The target was the bacterial putative mRNA interferase YoeB: MKIVFNERAWQEYMFWVSNDKMIVKKINELIKDIIKDPYSGIGKPEKLKYDKKDLYSRRINLEHRLVYHIENNNLIITSCKYHYNKE

The starting binder was a nanobody, numbered sequentially along its chain: EVQLVESGGGLVQAGDSLRLSCTASGRISSSDPMAWFRQAPGKEREFVSVIIQATDFTDYADSVRGRFSISADSAKNTVYLQMNSLKPEDTAVYYCAVQTRSKVIIIRDDEFFQHWGQGTQVTVSS

Predicted starting complex, target first:
């Protein structure tokens, strides 16, 4: 399974490197868990309500989520800051 | 202008350990993924391990997980691959590579790594 960070996710990942390394550590833990089982595991996996995309989230903490989907056996990480609905 | 030089390969017996080094020169950021790939005779090049120094992210191919360990020394611009419990199946040329793109990052896919070393041979006899 390939691991893909889109531009937003990568910028947010690097933002956390400079601002809170505990969040980076949690993101890394979540990514490894998603690769093991994309649909169950740590961080309270939750399917987001979109008509045509199977987007999922994992909780980083109270405020922030890791948002992703699986496409053609690739893990595509789309964001890791805020809830996806805030933006 | 990015150059990568691998070292540490050799001929060893099954069960032995080796430590590969990859020293980088030129413009490389701690956020750039650095990876090891390998190619055995008659096979396609395959992913071995990746590190992103800025985030401390590491990942491994299933065939080496638990036996190989990737690490970095930022002061020396060097990435290491510690290879323990070597098997004849690990025989290959090992390549170091770096991905210097910043917009979309794709890990584990050799097509997305722009800079490559010339490789170091690892041979494991039974």
């Amino acid at each position: 399974m390939k691991i893909v960070f889109n531009e937003r996710a990568w910028q947010e990942y690097m933002f956390w490197v400079s601002n809170d390394k505990m969040i980076v550590k949690k993101i890394n833990e979540l990514i490894k868990d998603i690769i093991k089982d994309p649909y169950s595991g740590i961080g309270k996996p939750e399917k987001l309500k979109y008509d045509k995309k199977d987007l999922y989230s994992r909780r980083i903490n109270l405020e922030h989520r890791l948002v992703y989907h699986i496409e053609n056996n690739n893990l595509i990480i789309t964001s890791c800051k805020y809830h996806y609905n805030k933006e | 202008e990015v150059q990568l030089v691998e070292s540490g390969g050799g001929l060893v017996q099954a069960g032995d350990s080796l430590r590969l080094s990859c020293t980088a020169s030129g413009r490389i950021s701690s956020s750039d993924p650095m990876a090891w790939f390998r190619q055995a005779p008659g096979k396609e090049r395959e992913f071995v391990s990746v590190i992103i120094q800025a985030t401390d992210f590491t990942d491994y191919a299933d065939s080496v997980r638990g036996r190989f360990s990737i690490s970095a020394d930022s002061a020396k611009n060097t990435v290491y691959l510690q290879m323990n419990s070597l098997k004849p199946e690990d025989t290959a040329v090992y390549y170091c590579a770096v991905q210097t793109r910043s917009k979309v990052i794709i890990i584990r896919d050799d097509e997305f790594f722009q800079h490559w070393g010339q490789g170091t041979q690892v041979t494991v006899s039974s």

All structures and binding changes were computed predictions, not laboratory measurements.

Round 1 combined T55G, S102D and I105T. In CDR2, T55 had hydrogen-bonded to target Y13 and touched V17 and V24. In CDR3, I105 had rested against target F5 and W10, while S102 had no stable contact. Predicted affinity trailed that of the starting baseline by far. G55 kept only a backbone hydrogen bond to target N28, and T105 lost the packing against F5. Reduced hydrophobic contact may have contributed, but no substitution was isolated.

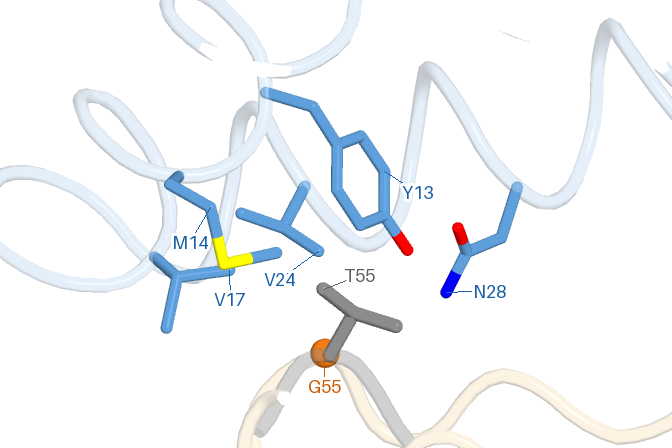
T55G is shown with target Y13, M14, V17, V24 and N28 (old side chain gray, new residue orange, target blue). The close-ups each come from a single predicted structure, whose polar contacts are dashed; only those that persist from model to model count as bonds in the text.

Round 2 tested E111R at a CDR3 position with no lasting target contact. It made predicted binding no different. R111 lay near the like-charged target K2, apparently at little cost, and was not kept.

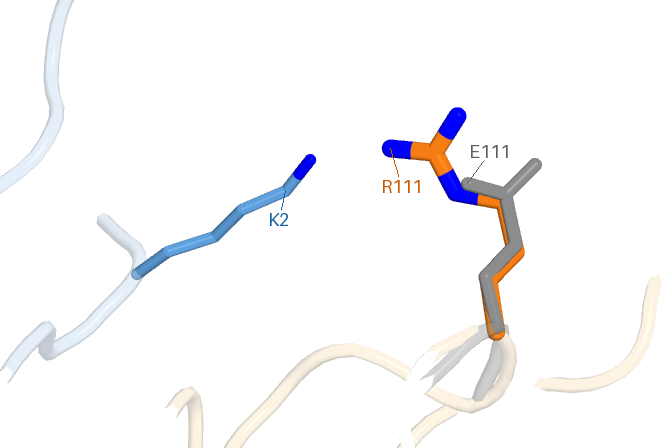
E111R is shown with target K2.

Round 3 introduced R101P, I105V and I106V in CDR3. R101 had lacked a stable contact, I105 had touched target F5 and W10, and I106 had touched V4. The set rendered the binder more potent in predicted binding and became the baseline. P101 reached target W10, V105 retained its partners, and V106 added K2. Binder T58 and R108 gained contacts with target K32 and I3, respectively. The compact side chains may have fitted better, though individual contributions were unresolved.

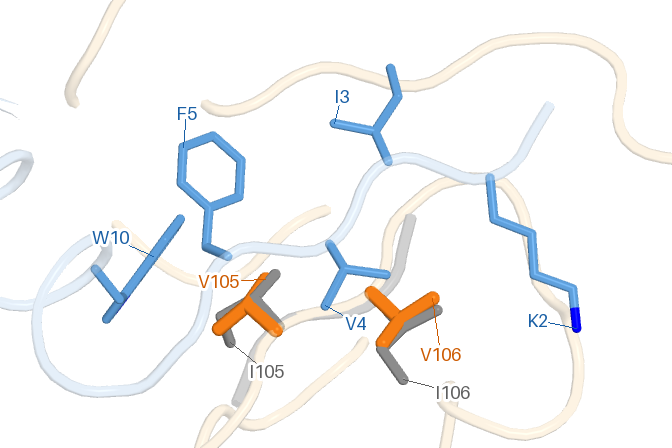
I105V and I106V are shown with target K2, I3, V4, F5 and W10.

Round 4 applied T55V, V106I and D109E. T55 had hydrogen-bonded to target Y13, V106 had touched K2 and V4, and D109 had formed a salt bridge with K2. The modelled hold on the target was far looser. V55 kept its nonpolar contacts without the Y13 bond, I106 lost K2, and E109 lost the salt bridge. Poorer engagement of target K2 was one possible cause.

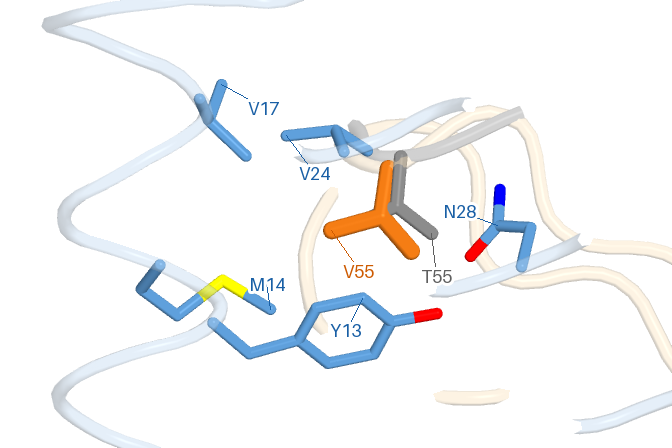
T55V is shown with target Y13, M14, V17, V24 and N28.

Round 5 made D56G, at a CDR2 residue that had only grazed target N28. Predicted affinity showed no real departure from the baseline, which was retained. G56 also grazed N28. Contacts from binder F57 and T58 to target K32, and from R108 to I3, disappeared, suggesting that they mattered little.

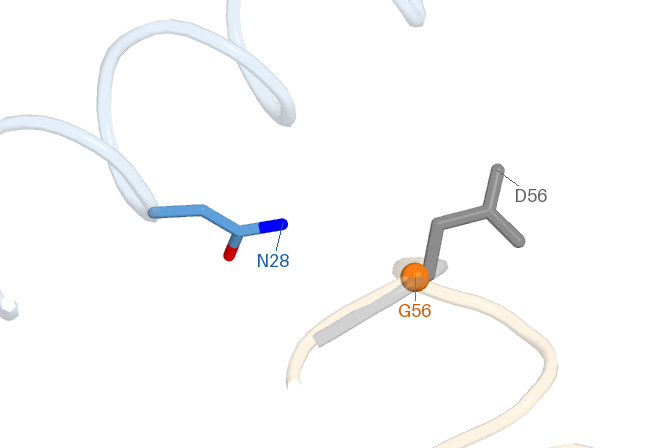
D56G is shown with target N28.

Round 6 combined F57N, V106I and R108Q. F57 in CDR2 had lain against N28, I31 and K32 on a target helix. V106 had touched target K2 and V4, and R108 had touched I3 and hydrogen-bonded to the M1 backbone. The outcome was a large loss of predicted binding. The binder could not be placed reliably, so the removal of aromatic packing was only a tentative explanation.

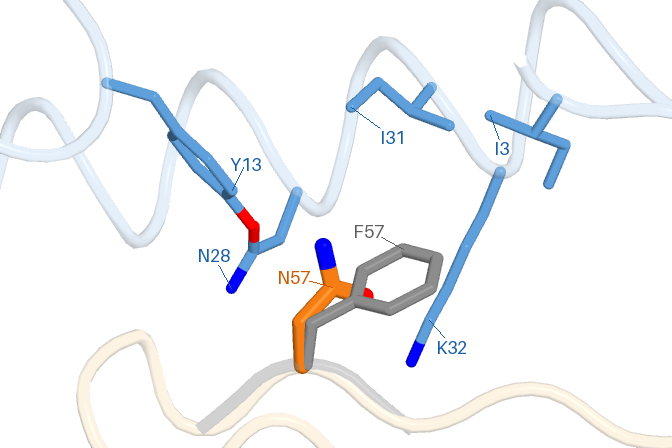
F57N is laid onto the earlier design's pose, with target I3, Y13, N28, I31 and K32.

Round 7 tested T55A, shortening the side chain that had met target Y13, V17 and V24. Predicted affinity roughly equalled that of the baseline, and T55 stayed. A55 retained only contact with Y13 and the backbone bond to N28, implying that the threonine hydroxyl was dispensable.

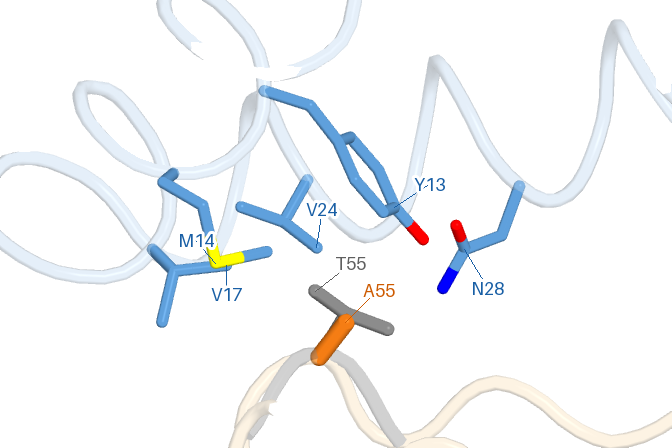
T55A is shown with target Y13, M14, V17, V24 and N28.

Round 8 introduced V105I, R108Y and D109E. V105 had contacted target F5 and W10, R108 had contacted M1 and I3, and D109 had paired with K2. The substitutions made predicted binding much weaker. I105 and E109 preserved those interactions, and Y108 lay against target K2 and I3, but binder P101 lost W10 and K103 lost E7. Added bulk may have disturbed the seating of CDR3.

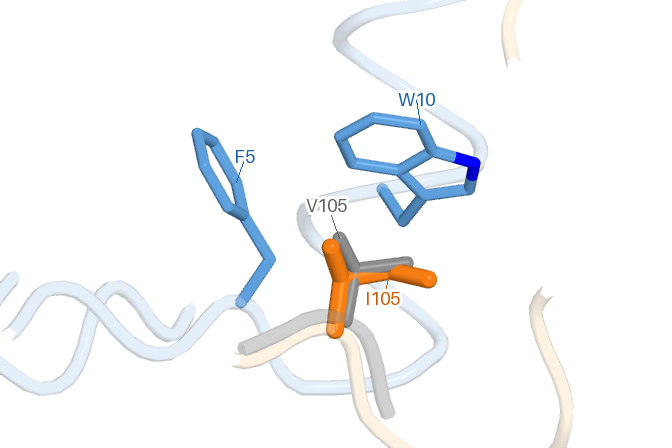
V105I is shown with target F5 and W10.

Round 9 made K103R in CDR3, where the lysine had leaned on target E7. The binder was predicted to be about equally potent, and the baseline stood. R103 formed a salt bridge and a backbone hydrogen bond with E7. Contacts with target K32 vanished and binder I107 traded packing against I3 for F5, possibly offsetting the gain.

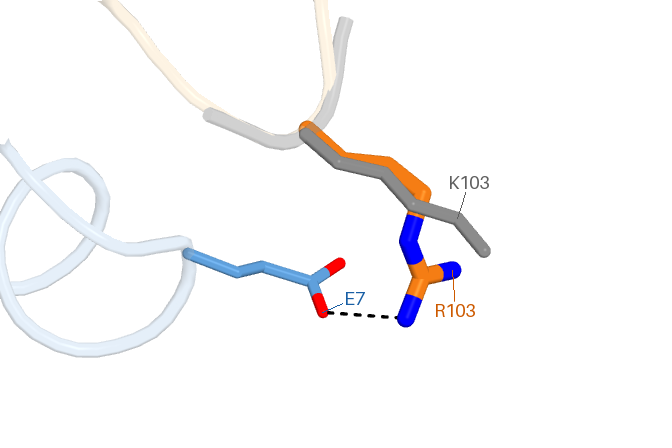
K103R is shown with target E7.

Round 10 tested R108G, removing a CDR3 side chain that had reached target M1 and I3. The modelled hold was tighter, and this variant became the baseline. G108 merely brushed target K2. Binder F57 gained packing against target I3 as I107 lost it, and the K32 contacts disappeared. Glycine may have let the loop settle more comfortably, although the contacts alone did not explain the improvement.

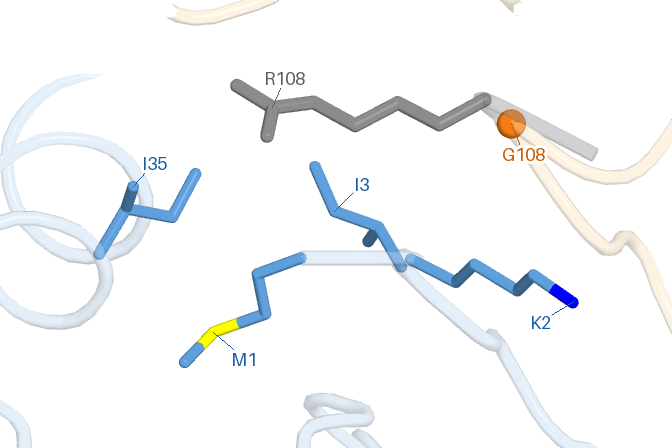
R108G is shown with target M1, K2, I3 and I35.

Round 11 applied T55F, where threonine had sat among the target's helical residues Y13, V17 and V24. Predicted affinity declined from the baseline. F55 spread over target W10, Y13, M14 and V17 but lost V24 and the Y13 hydrogen bond. The ring was probably too large for this site.

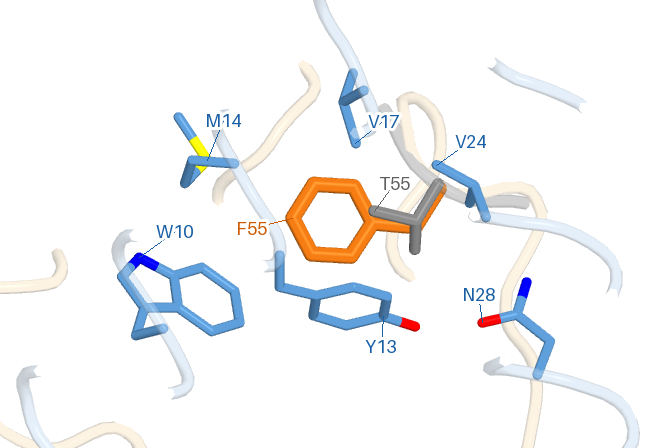
T55F is shown with target W10, Y13, M14, V17, V24 and N28.

Round 12 made T55Y, replacing the same threonine beside target Y13, V17 and V24. The outcome was a large loss of predicted binding. No dependable complex emerged, consistent with tyrosine exceeding the available space.

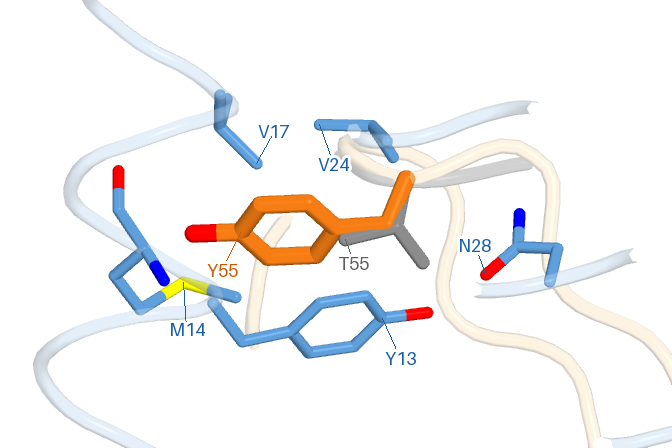
T55Y is laid onto the earlier design's pose, with target Y13, M14, V17, V24 and N28.

Round 13 tested D56V, at the residue in marginal contact with target N28. Predicted affinity about matched that of the baseline, which was kept. V56 hydrogen-bonded to N28 through its backbone, and the side chain again seemed unimportant.

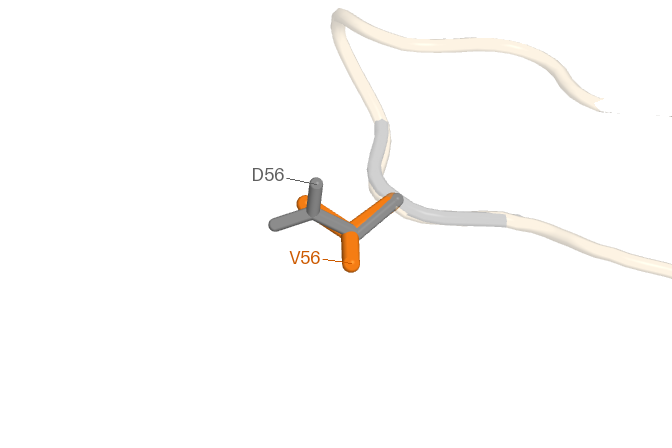
D56V is shown with no target residue near enough to draw.

Round 14 introduced T55S, removing a methyl group from the residue that had contacted target Y13, V17 and V24. It made predicted binding no different and was not adopted. S55 kept the bonds to Y13 and N28 but lost both valine contacts, which therefore appeared optional.

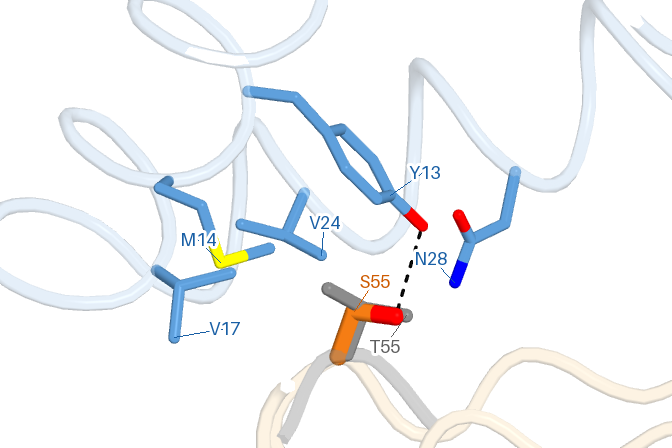
T55S is shown with target Y13, M14, V17, V24 and N28.

Round 15 repeated K103R with G108 now present and the lysine still touching target E7. Predicted binding potency remained about equal, leaving the baseline unchanged. R103 again added a salt bridge and a backbone bond to E7, this time without losses elsewhere. These interactions seemed to add little, perhaps because water competed for the charges.

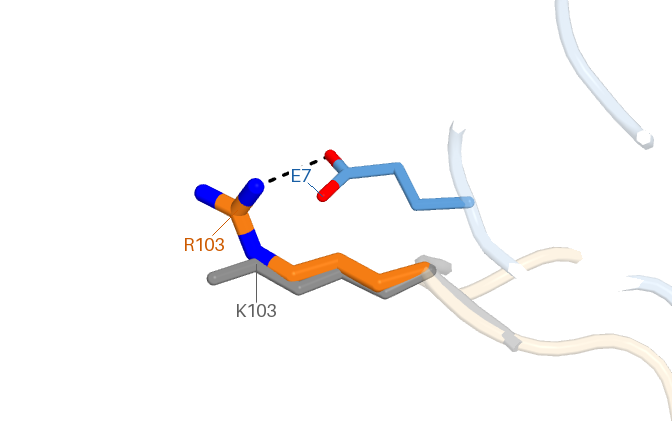
K103R is shown beside target E7.

Round 16 made S31D in CDR1, where the serine had touched target M14. The modelled hold was neither tighter nor looser, and S31 was retained. D31 kept that contact and found no charged partner, which may explain the neutral result.

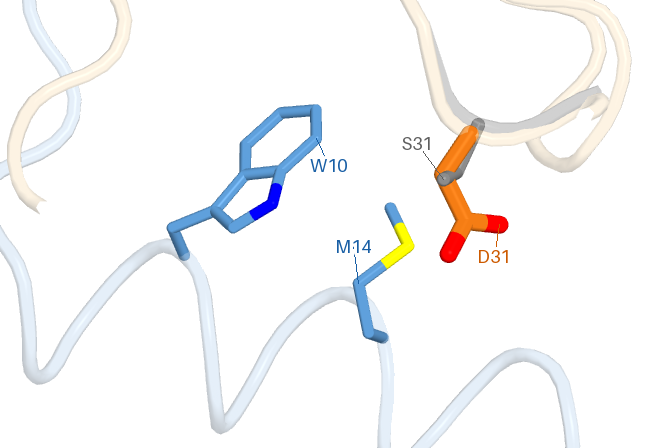
S31D is shown with target W10 and M14.

Round 17 combined I52Y, V105W and V106H. I52 in CDR2 had touched target W10, V105 had touched F5 and W10, and V106 had touched V4. Predicted affinity declined steeply from the baseline. The binder shifted: W105 paired its backbone with target I3 instead of F5, H106 moved to K2, and Y52 scarcely reached W10. Binder P101 and S31 also lost their contacts. The larger rings together probably forced CDR3 out of register.

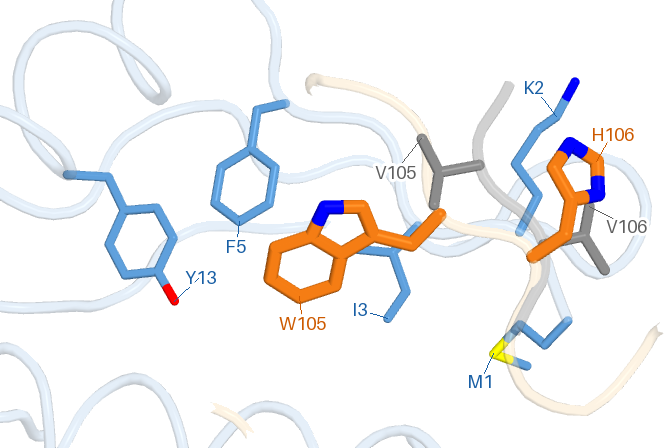
V105W and V106H are shown with target M1, K2, I3, F5 and Y13, with the old binder laid onto the new pose.

Round 18 applied T55A, T58I and K103R. T55 had contacted target Y13, V17 and V24, T58 had skimmed K32, and K103 had touched E7. The outcome was no real change in predicted binding, and the baseline remained. A55 kept contact with target Y13 and N28, I58 had no stable partner, and R103 formed a salt bridge with E7. This agreed with the neutral results for T55A and K103R alone.

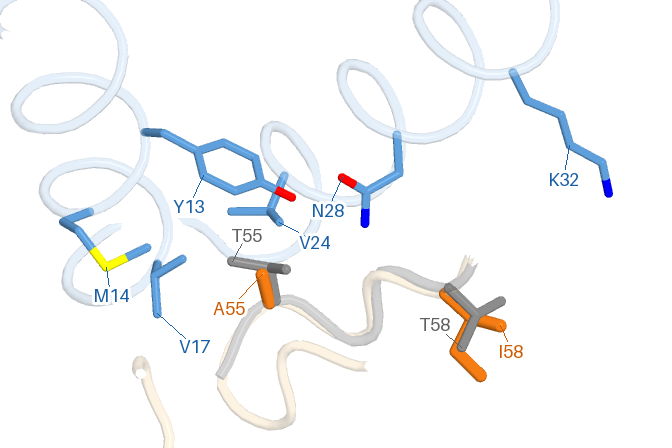
T55A and T58I are shown with target Y13, M14, V17, V24, N28 and K32.

The best design came from round 10, carried R101P, I105V, I106V and R108G, and was predicted to bind far better than the start: EVQLVESGGGLVQAGDSLRLSCTASGRISSSDPMAWFRQAPGKEREFVSVIIQATDFTDYADSVRGRFSISADSAKNTVYLQMNSLKPEDTAVYYCAVQTPSKVVVIGDDEFFQHWGQGTQVTVSS

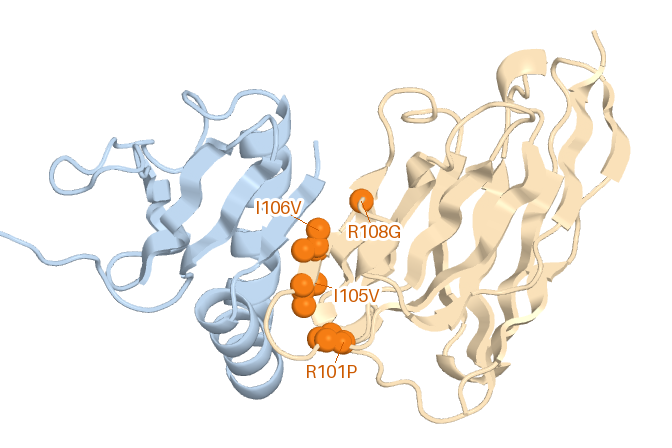
The final complex is shown with the target pale blue, the binder pale orange and the side chains that differ from the start as orange spheres.

Overall, the predictions favored a CDR3 running along the target's N-terminal strand, with binder V105 and I107 pairing their backbones with target F5 and I3. Compact nonpolar residues suited this surface as a group: P101 against target W10, V105 against F5 and W10, and V106 against V4. Glycine was preferred to arginine at binder position 108, and D109 supplied a salt bridge to target K2. In CDR2, the favored design set hydrophobic I52 against target W10 and aromatic F57 against I3, N28 and I31. Position 55 called for a small side chain beside target Y13, with threonine, serine and alanine about equal.

The predictions were largely indifferent to the substitutions tried at binder positions 31, 56, 58, 103 and 111, and they disfavored aromatic rings at 55. T55G, T55V, F57N, I105T, D109E and larger residues at 52, 105 or 106 also warranted caution, although each was tested only in combination.